# A nanobody against the helical face of FrmR

The formaldehyde-responsive transcriptional repressor FrmR, from Pseudomonadota, offers a helical surface where long, positively charged arginines lie beside glycines and alanines. A binder has to accommodate those charges while covering patches with little side chain to grip.

Target sequence: MPYNDREKKQALTRVRRIKGQVAALEQALDEGTECGVILHQLAAVRGAVNGLMAVVLESYLREEFPDNETRTNSQRKSIDETISIVRSYLR

Starting nanobody: QLQLVESGGGLVQAGGSLRLSCTASGSSDEMGWFRQGPGKEREFVASILVKAGTTYYVDSVKGRFTISRDNAKNTLYLQMNSLKSEDTAVYYCAAFKLRGGFEIEHWGKGTRVTVSS

Predicted starting complex, target first:
């Protein structure tokens, strides 16, 4: 990932929003902003990162499991690893 | 489903101002503006956390654009000042709802902004 210019630009759009969120979080911490607001900002960052991860995961799955092909035990293992990644990082 | 309706786009001369509006049919945790210029992919412009009021901007619009929200009207605004030809794009309203660790995205149909020299 990315496998083409469109997917790369879409991922970068998500990264640029996350960058803005993190910059605002840095400023809030520096100013001594109360913890409730910091936690809300952290939740927003986590949600945006999980959104990016879902996009990257989709690209990974498309590469590993091309349509209409019979696949080996290696292909099965890649599916299982991908499911595990989703469960670990998007929870 | 959450619906987003943008308005306020139009033709403006460089150096001018426009105010975009986006009315939402329901609640969200974050709202924002993205734009897509001719022949380009959609890019992030600005967003706001609905409850905290915290705002984020891409560097190229800092100091010129201001994002804000009217909670009573469930309406998002983008005040665009000192407009440049590079700001020409279709501007999209987006809303993000957090559910567990996931972010559910909702998008409007866009409003066109053309900045002439």
């Amino acid at each position: 990932m990315p496998y083409n210019d469109r997917e790369k630009k879409q991922a970068l759009t998500r990264v640029r929003r996350i960058k803005g969120q993190v910059a605002a979080l840095e400023q809030a911490l520096d100013e001594g902003t109360e913890c409730g607001v910091i936690l809300h900002q952290l939740a927003a960052v986590r949600g945006a990162v999980n959104g990016l991860m879902a996009v990257v995961l989709e690209s990974y799955l498309r590469e590993e499991f091309p349509d209409n092909e019979t696949r080996t035990n290696s292909q099965r293992k890649s599916i299982d690893e991908t499911i595990s990644i989703v469960r670990s990082y998007l929870r | 489903q959450l619906q987003l309706v943008e308005s306020g786009g139009g033709l403006v001369q460089a150096g001018g101002s426009l105010r975009l509006s986006c009315t939402a049919s329901g609640s969200s945790d974050e709202m924002g503006w993205f734009r897509q210029g001719p022949g380009k992919e959609r890019e992030f412009v600005a967003s706001i956390l609905v409850k905290a009021g915290t705002t984020y901007y891409v560097d190229s619009v800092k100091g010129r654009f201001t994002i804000s929200r009217d909670n009573a009207k469930n309406t998002l605004y983008l005040q665009m000042n000192s407009l440049k030809s590079e700001d020409t794009a279709v501007y999209y309203c987006a809303a993000f709802k957090l559910r567990g660790g996931f972010e559910i995205e909702h998008w409007g149909k866009g409003t066109r902004v053309t900045v002439s020299s």

Numbering is sequential along each chain and follows no antibody scheme. All structures and binding effects here are computed, not measured.

## The loop beside target Arg46 and Asn50

The first candidate combines Lys51→Ser, Phe96→Val, Gly101→Gln and Phe102→Trp. The original residues meet target His40, Arg17, Asn50 and Leu90, respectively. Predicted binding is about the same, so the starting design stays. Trp102 spreads over target Asn50, Ala54, Tyr89 and Leu90, and Gln101 reaches target Arg46 and Arg91, while Ser51 and Val96 only graze their partners. Gains may offset losses.

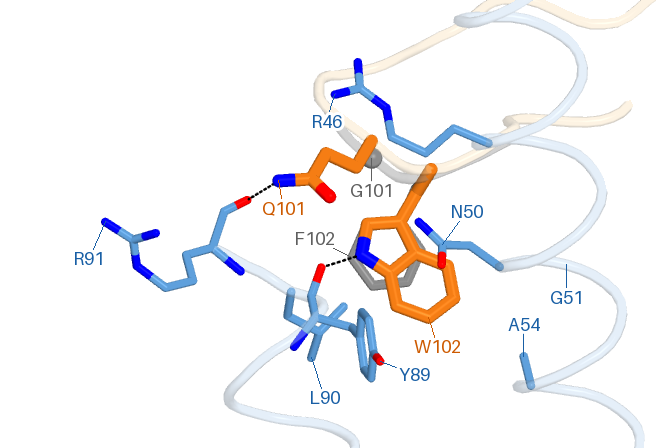
Phe102→Trp and Gly101→Gln near target Arg46, Asn50 and Leu90, with old side chains gray, new ones orange and target residues blue. Throughout, dashed lines are the polar contacts of just the one model drawn; the text follows the consensus of the predictions, so the two can differ.

Next come Thr54→Pro, Thr55→Val, Lys97→Val and Gly101→Asn. Both threonines brush target Ala24, Lys97 has no lasting contact, and the Gly101 backbone hydrogen-bonds to target Asn50. Predicted binding is stronger, and all four mutations carry forward. Asn101 keeps the backbone bond and adds packing and a hydrogen bond with target Arg46, while Pro54 settles against target Ala24. Either could help, but neither is tested alone.

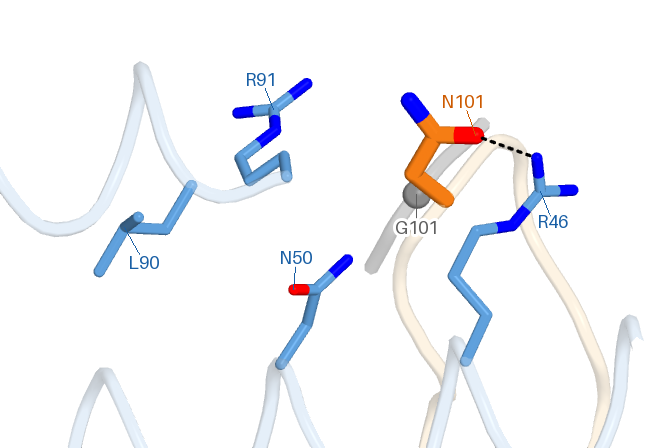
Gly101→Asn beside target Arg46 and Asn50.

Tyr56→Arg, Leu98→Lys, Gly100→Gln and Phe102→Asn follow. Tyr56 covers target Gly20, Gln21 and Ala24, Leu98 rests on target Ala43 and Ala44, Gly100 skims target Arg46, and Phe102 lies among target Asn50, Ala54 and Leu90. The set is computed to be highly unfavorable and is dropped. No reliable bound arrangement emerges, plausibly because nonpolar packing is lost and positive charge is added against a basic surface.

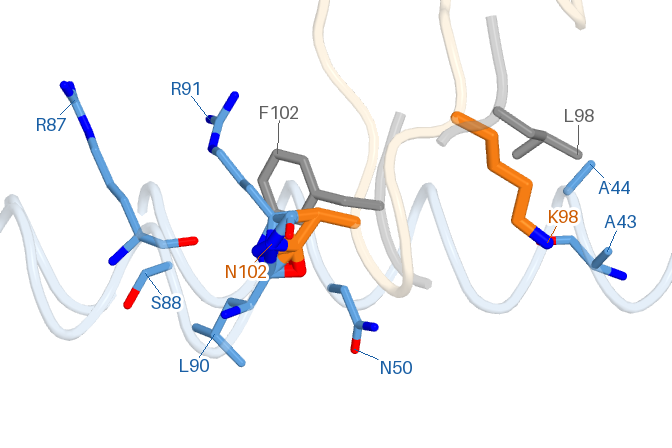
Phe102→Asn and Leu98→Lys with target Ala43, Ala44, Asn50 and Leu90.

Another candidate joins Ala52→Gly and Glu103→Asp to the reversions Val55→Thr and Asn101→Gly. Ala52 and Val55 make little or no contact, Asn101 bonds to target Arg46, and Glu103 forms a salt bridge with target Arg17. Predicted binding is much weaker, and the mutations are discarded. The Arg46 contacts vanish, and binder Phe44 leaves target Arg16. Asp103 retains the bridge, though its shorter reach may shift the loop.

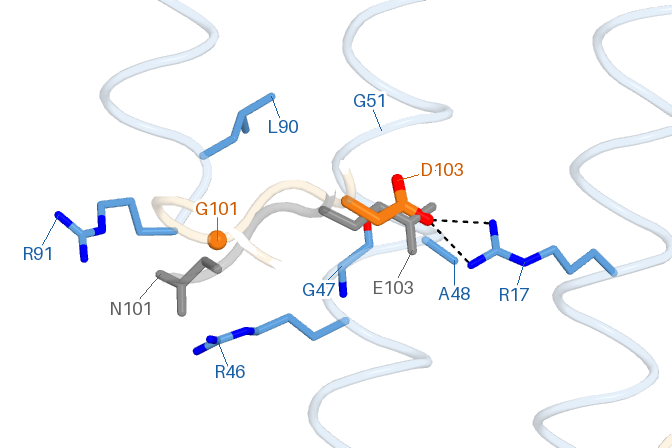
Glu103→Asp and Asn101→Gly near target Arg17, Arg46 and Gly47.

## The helix bearing target Arg17 and Gly20

Tyr56→Phe removes the hydroxyl from the ring covering target Gly20, Gln21 and Ala24. Predicted binding is essentially unchanged, and tyrosine stays. Phenylalanine covers the same residues, suggesting that the hydroxyl adds little.

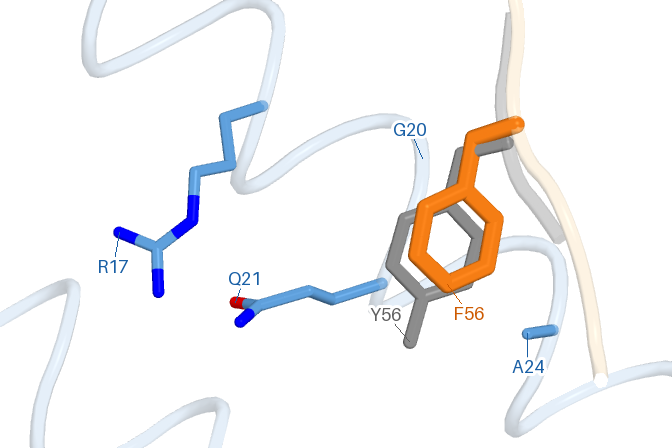
Tyr56→Phe beside target Gly20, Gln21 and Ala24.

Leu49→Trp, Ala52→Tyr, Tyr56→Ser and Phe96→Asp arrive together. Leu49 lies against target Gln41, Ala52 grazes target Val37, Tyr56 covers the patch around target Gly20, and Phe96 leans on target Arg17. The combination is predicted to impair binding severely and is set aside. The complex cannot be modelled with confidence, so crowding by the two new rings is only one possible explanation.

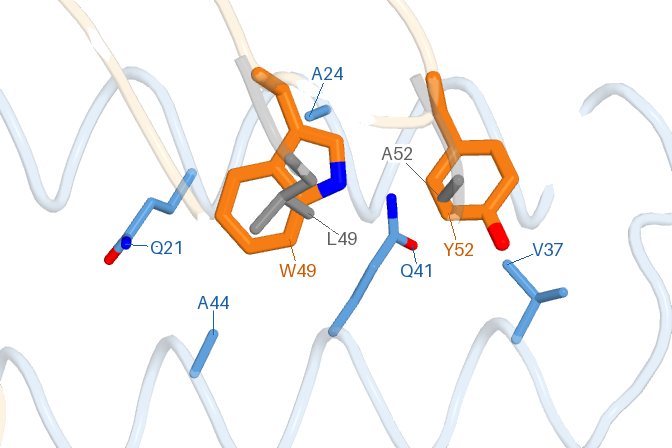
Leu49→Trp and Ala52→Tyr near target Val37 and Gln41.

The next mutations are Asp29→Leu, Glu30→Thr, Leu98→Val and Asn101→Val. Asp29 hydrogen-bonds to target His40, Glu30 engages target Arg17 and Gln21, Leu98 covers target Ala43 and Ala44, and Asn101 holds target Arg46. Predicted binding is far weaker, so none is kept. There is no dependable structure to inspect, but removing three polar side chains with partners probably contributes.

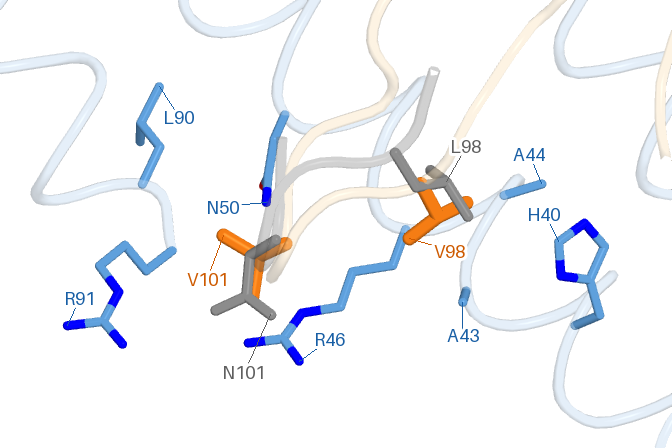
Asn101→Val and Leu98→Val with target Ala43, Ala44 and Arg46.

Phe96→Leu alone replaces the ring lying against target Arg17. It is computed to be unfavorable, and phenylalanine stays. Leucine hardly reaches the arginine, and binder Leu98 loses target Ala44. A broad aromatic face probably supports the arginine better than a smaller aliphatic group, a cost that accompanying mutations may have masked with Val96.

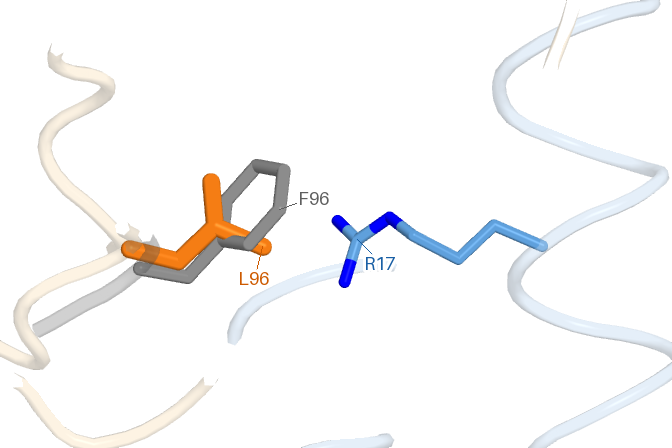
Phe96→Leu beside target Arg17.

Tyr56→Ala removes the ring over target Gly20, Gln21 and Ala24. This is predicted to improve binding and joins the best design so far. Ala56 touches only target Gly20, so the contacts do not explain the gain. Since tyrosine and phenylalanine behave alike, either ring may slightly hinder seating against this helix.

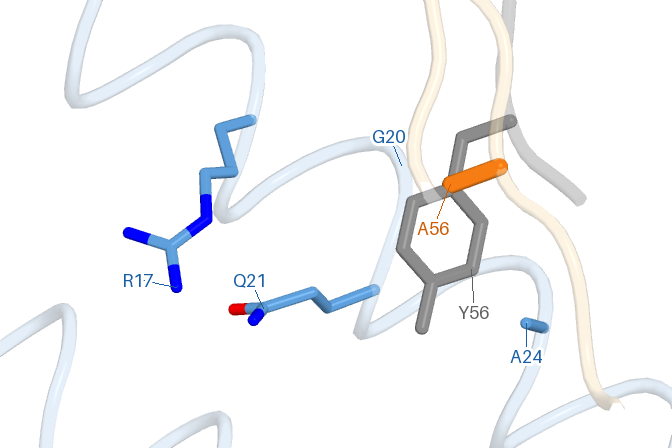
Tyr56→Ala near target Gly20, Gln21 and Ala24.

## Polar contacts at target Arg46 and Arg14

Asn101→Pro replaces a residue that now hydrogen-bonds to target Arg46, Asn50 and Arg91. Predicted binding holds about level, and asparagine is retained. Proline preserves the packing against target Arg46 and the backbone bond to target Asn50. The other hydrogen bonds may be dispensable, or proline's rigidity may compensate for them.

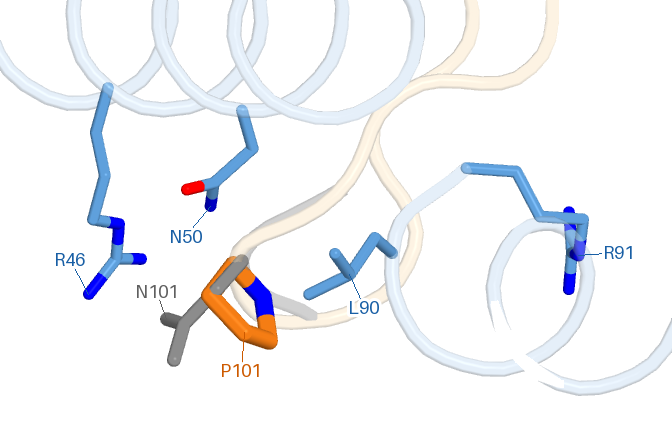
Asn101→Pro with target Arg46, Asn50 and Arg91.

Ala56→Tyr, Asn101→Gly and Glu103→Asp alter residues touching target Gly20, Arg46 and Arg17, respectively. The trio is computed to be strongly unfavorable and is dropped. Gly101 keeps only its backbone bond, while Asp103 bridges to both target Arg14 and Arg17. The extra salt bridge evidently cannot offset some combination of the restored ring, the shorter acid and the lost Arg46 contact.

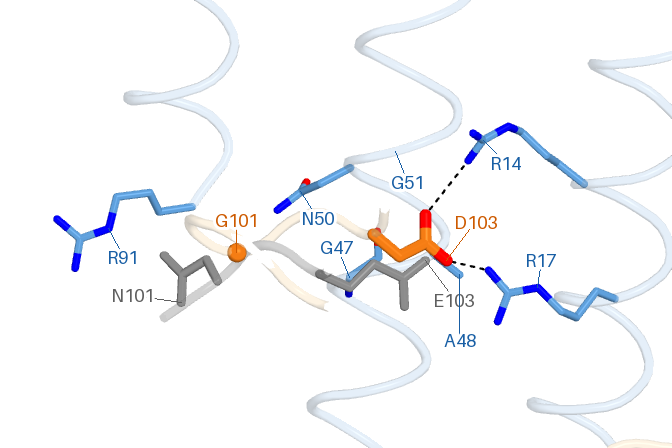
Glu103→Asp and Asn101→Gly near target Arg14, Arg17 and Asn50.

In Lys51→Pro, Ile104→Glu and Glu105→Gly, the only outgoing residue with a steady partner is Glu105, which forms a salt bridge with target Arg14. Predicted binding is stronger, and all three carry forward. None of the new residues holds a target contact, but binder Phe102 gains target Arg87 and binder Pro54 trades target Gln41 for Ala24. The benefit may be indirect, arising from loop shape or a more negative net charge.

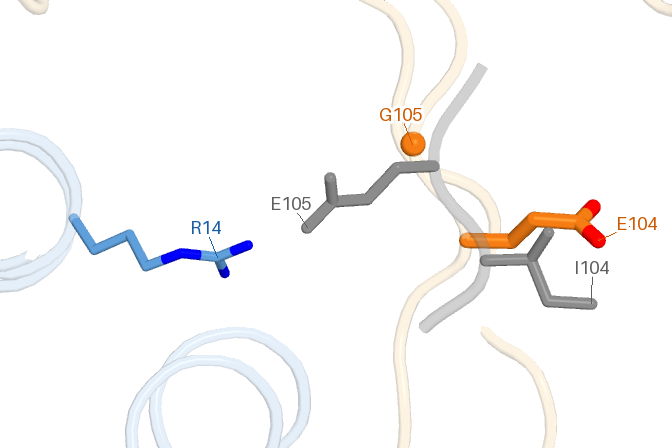
Glu105→Gly and Ile104→Glu with target Arg14.

## Target Val37 to Ala48 and the neighboring helix

Asp29→Gly, Leu49→Tyr, Leu98→Tyr and Asn101→Ser change residues that together line target His40, Gln41, Ala43, Ala44 and Arg46. This candidate is predicted to impair binding greatly and is discarded. It yields no trustworthy placement, perhaps because tyrosines are too large for the spaces the leucines fill.

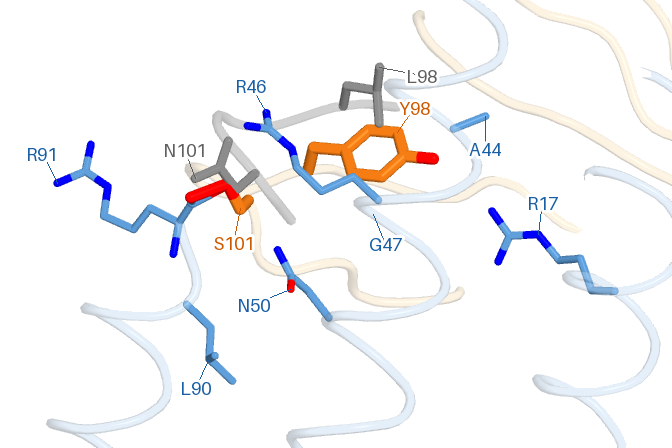
Asn101→Ser and Leu98→Tyr near target Ala44, Arg46 and Asn50.

Gly53→Leu adds a side chain where the binder just skims target Val37. Predicted binding is weaker, so glycine remains. Leu53 merely brushes target Gln41, while binder Pro54 loses target Ala24 and Val37, and binder Phe102 loses target Ala54. Glycine may permit a turn that positions the adjacent proline.

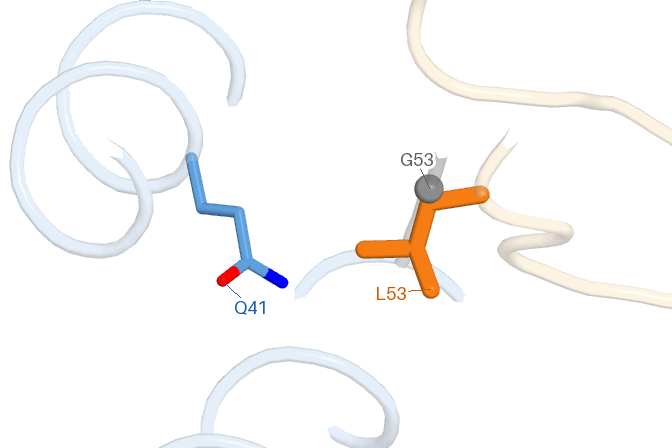
Gly53→Leu beside target Gln41.

Pro54→Ala, Val55→Leu, Phe96→Gly and Glu103→Tyr are tested together. Pro54 rests on target Ala24 and Val37, Val55 grazes that alanine, and Phe96 and Glu103 both engage target Arg17. The result is computed to be very unfavorable, and nothing is kept. Tyr103 packs broadly and hydrogen-bonds to the arginine, but the salt bridge and the Phe96 ring are gone, and contacts with target Thr13 and His40 loosen. Broader neutral contact appears not to repay these losses.

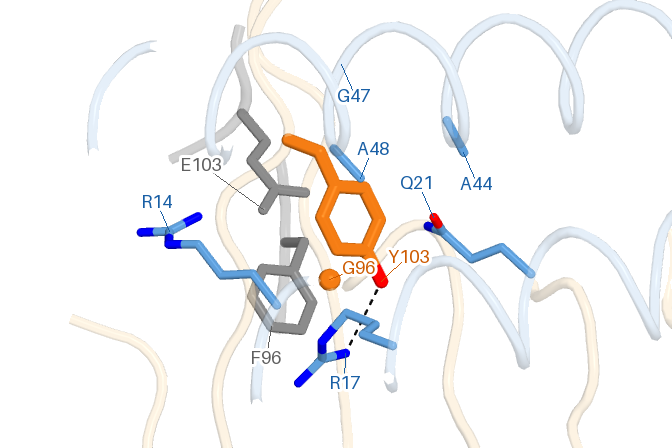
Glu103→Tyr and Phe96→Gly with target Arg17, Gly47 and Ala48.

Glu30→Trp replaces an acid that pairs with target Arg17 and hydrogen-bonds to target Gln21. Predicted binding is much weaker, and glutamate stays. No convincing complex forms in the model. Lost charge pairing, added bulk or both could be responsible.

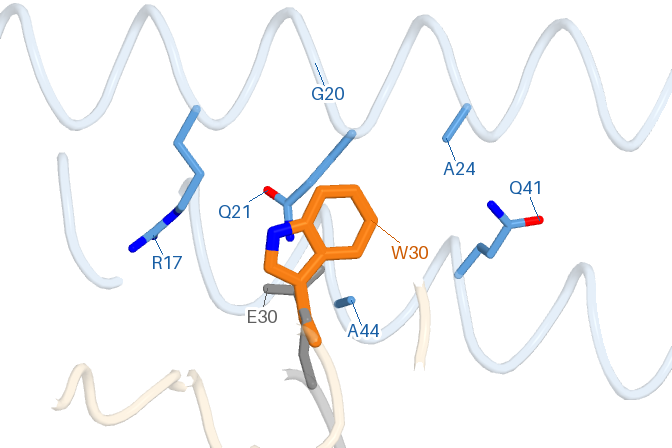
Glu30→Trp near target Arg17 and Gln21.

Leu49→Ile, Phe96→Trp, Leu98→Pro and Asn101→Asp affect contacts with target Gln41, Arg17, Ala43 and Arg46, respectively. They are predicted to impair binding sharply and are not adopted. The binder's position is too uncertain to assign contacts. Proline may distort the loop or tryptophan may crowd the arginine, but the effects cannot be separated.

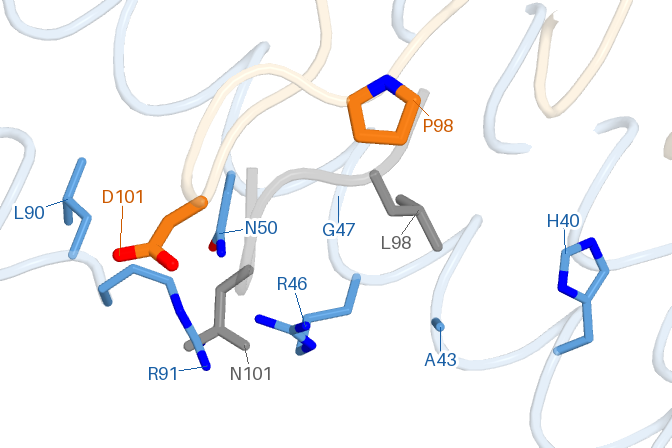
Asn101→Asp and Leu98→Pro with target Ala43, Arg46 and Asn50.

## The whole interface

The best design overall carries Lys51→Pro, Thr54→Pro, Thr55→Val, Tyr56→Ala, Lys97→Val, Gly101→Asn, Ile104→Glu and Glu105→Gly. Its predicted binding is far stronger than that of the starting nanobody, and its interface is modelled with confidence.

Final sequence: QLQLVESGGGLVQAGGSLRLSCTASGSSDEMGWFRQGPGKEREFVASILVPAGPVAYVDSVKGRFTISRDNAKNTLYLQMNSLKSEDTAVYYCAAFVLRGNFEEGHWGKGTRVTVSS

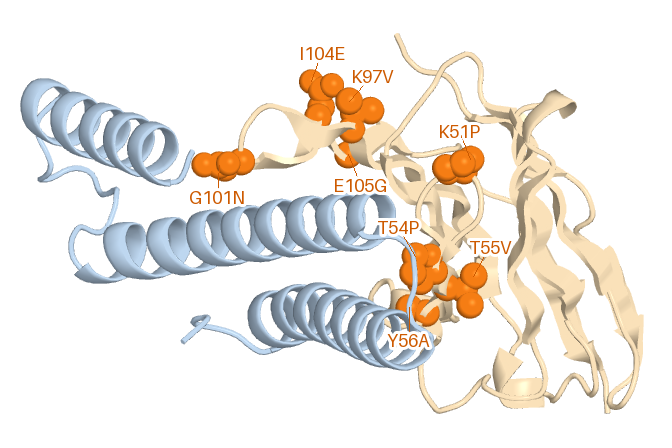
The final complex, with the target pale blue, the binder pale orange and side chains that differ from the start as orange spheres.

The predictions favor a binder that surrounds target Arg17 with glutamates at positions 30 and 103 and a phenylalanine at 96. Single mutations support Glu30 and Phe96, whereas the case for Glu103 rests on combinations. They also favor alanine over an aromatic ring at binder position 56, facing target Gly20, and glycine over leucine at 53. At binder position 101, asparagine and proline serve about equally, both lying against target Arg46 and keeping the backbone bond to target Asn50.

The modelled interface also draws on nonpolar packing by binder Leu49, Pro54, Leu98 and Phe102, though none is tested alone. The predictions disfavor replacing Glu30 with a bulky neutral residue, along with combinations that strip away the acids around target Arg17, replace the two leucines or add positive charge against this arginine-rich face.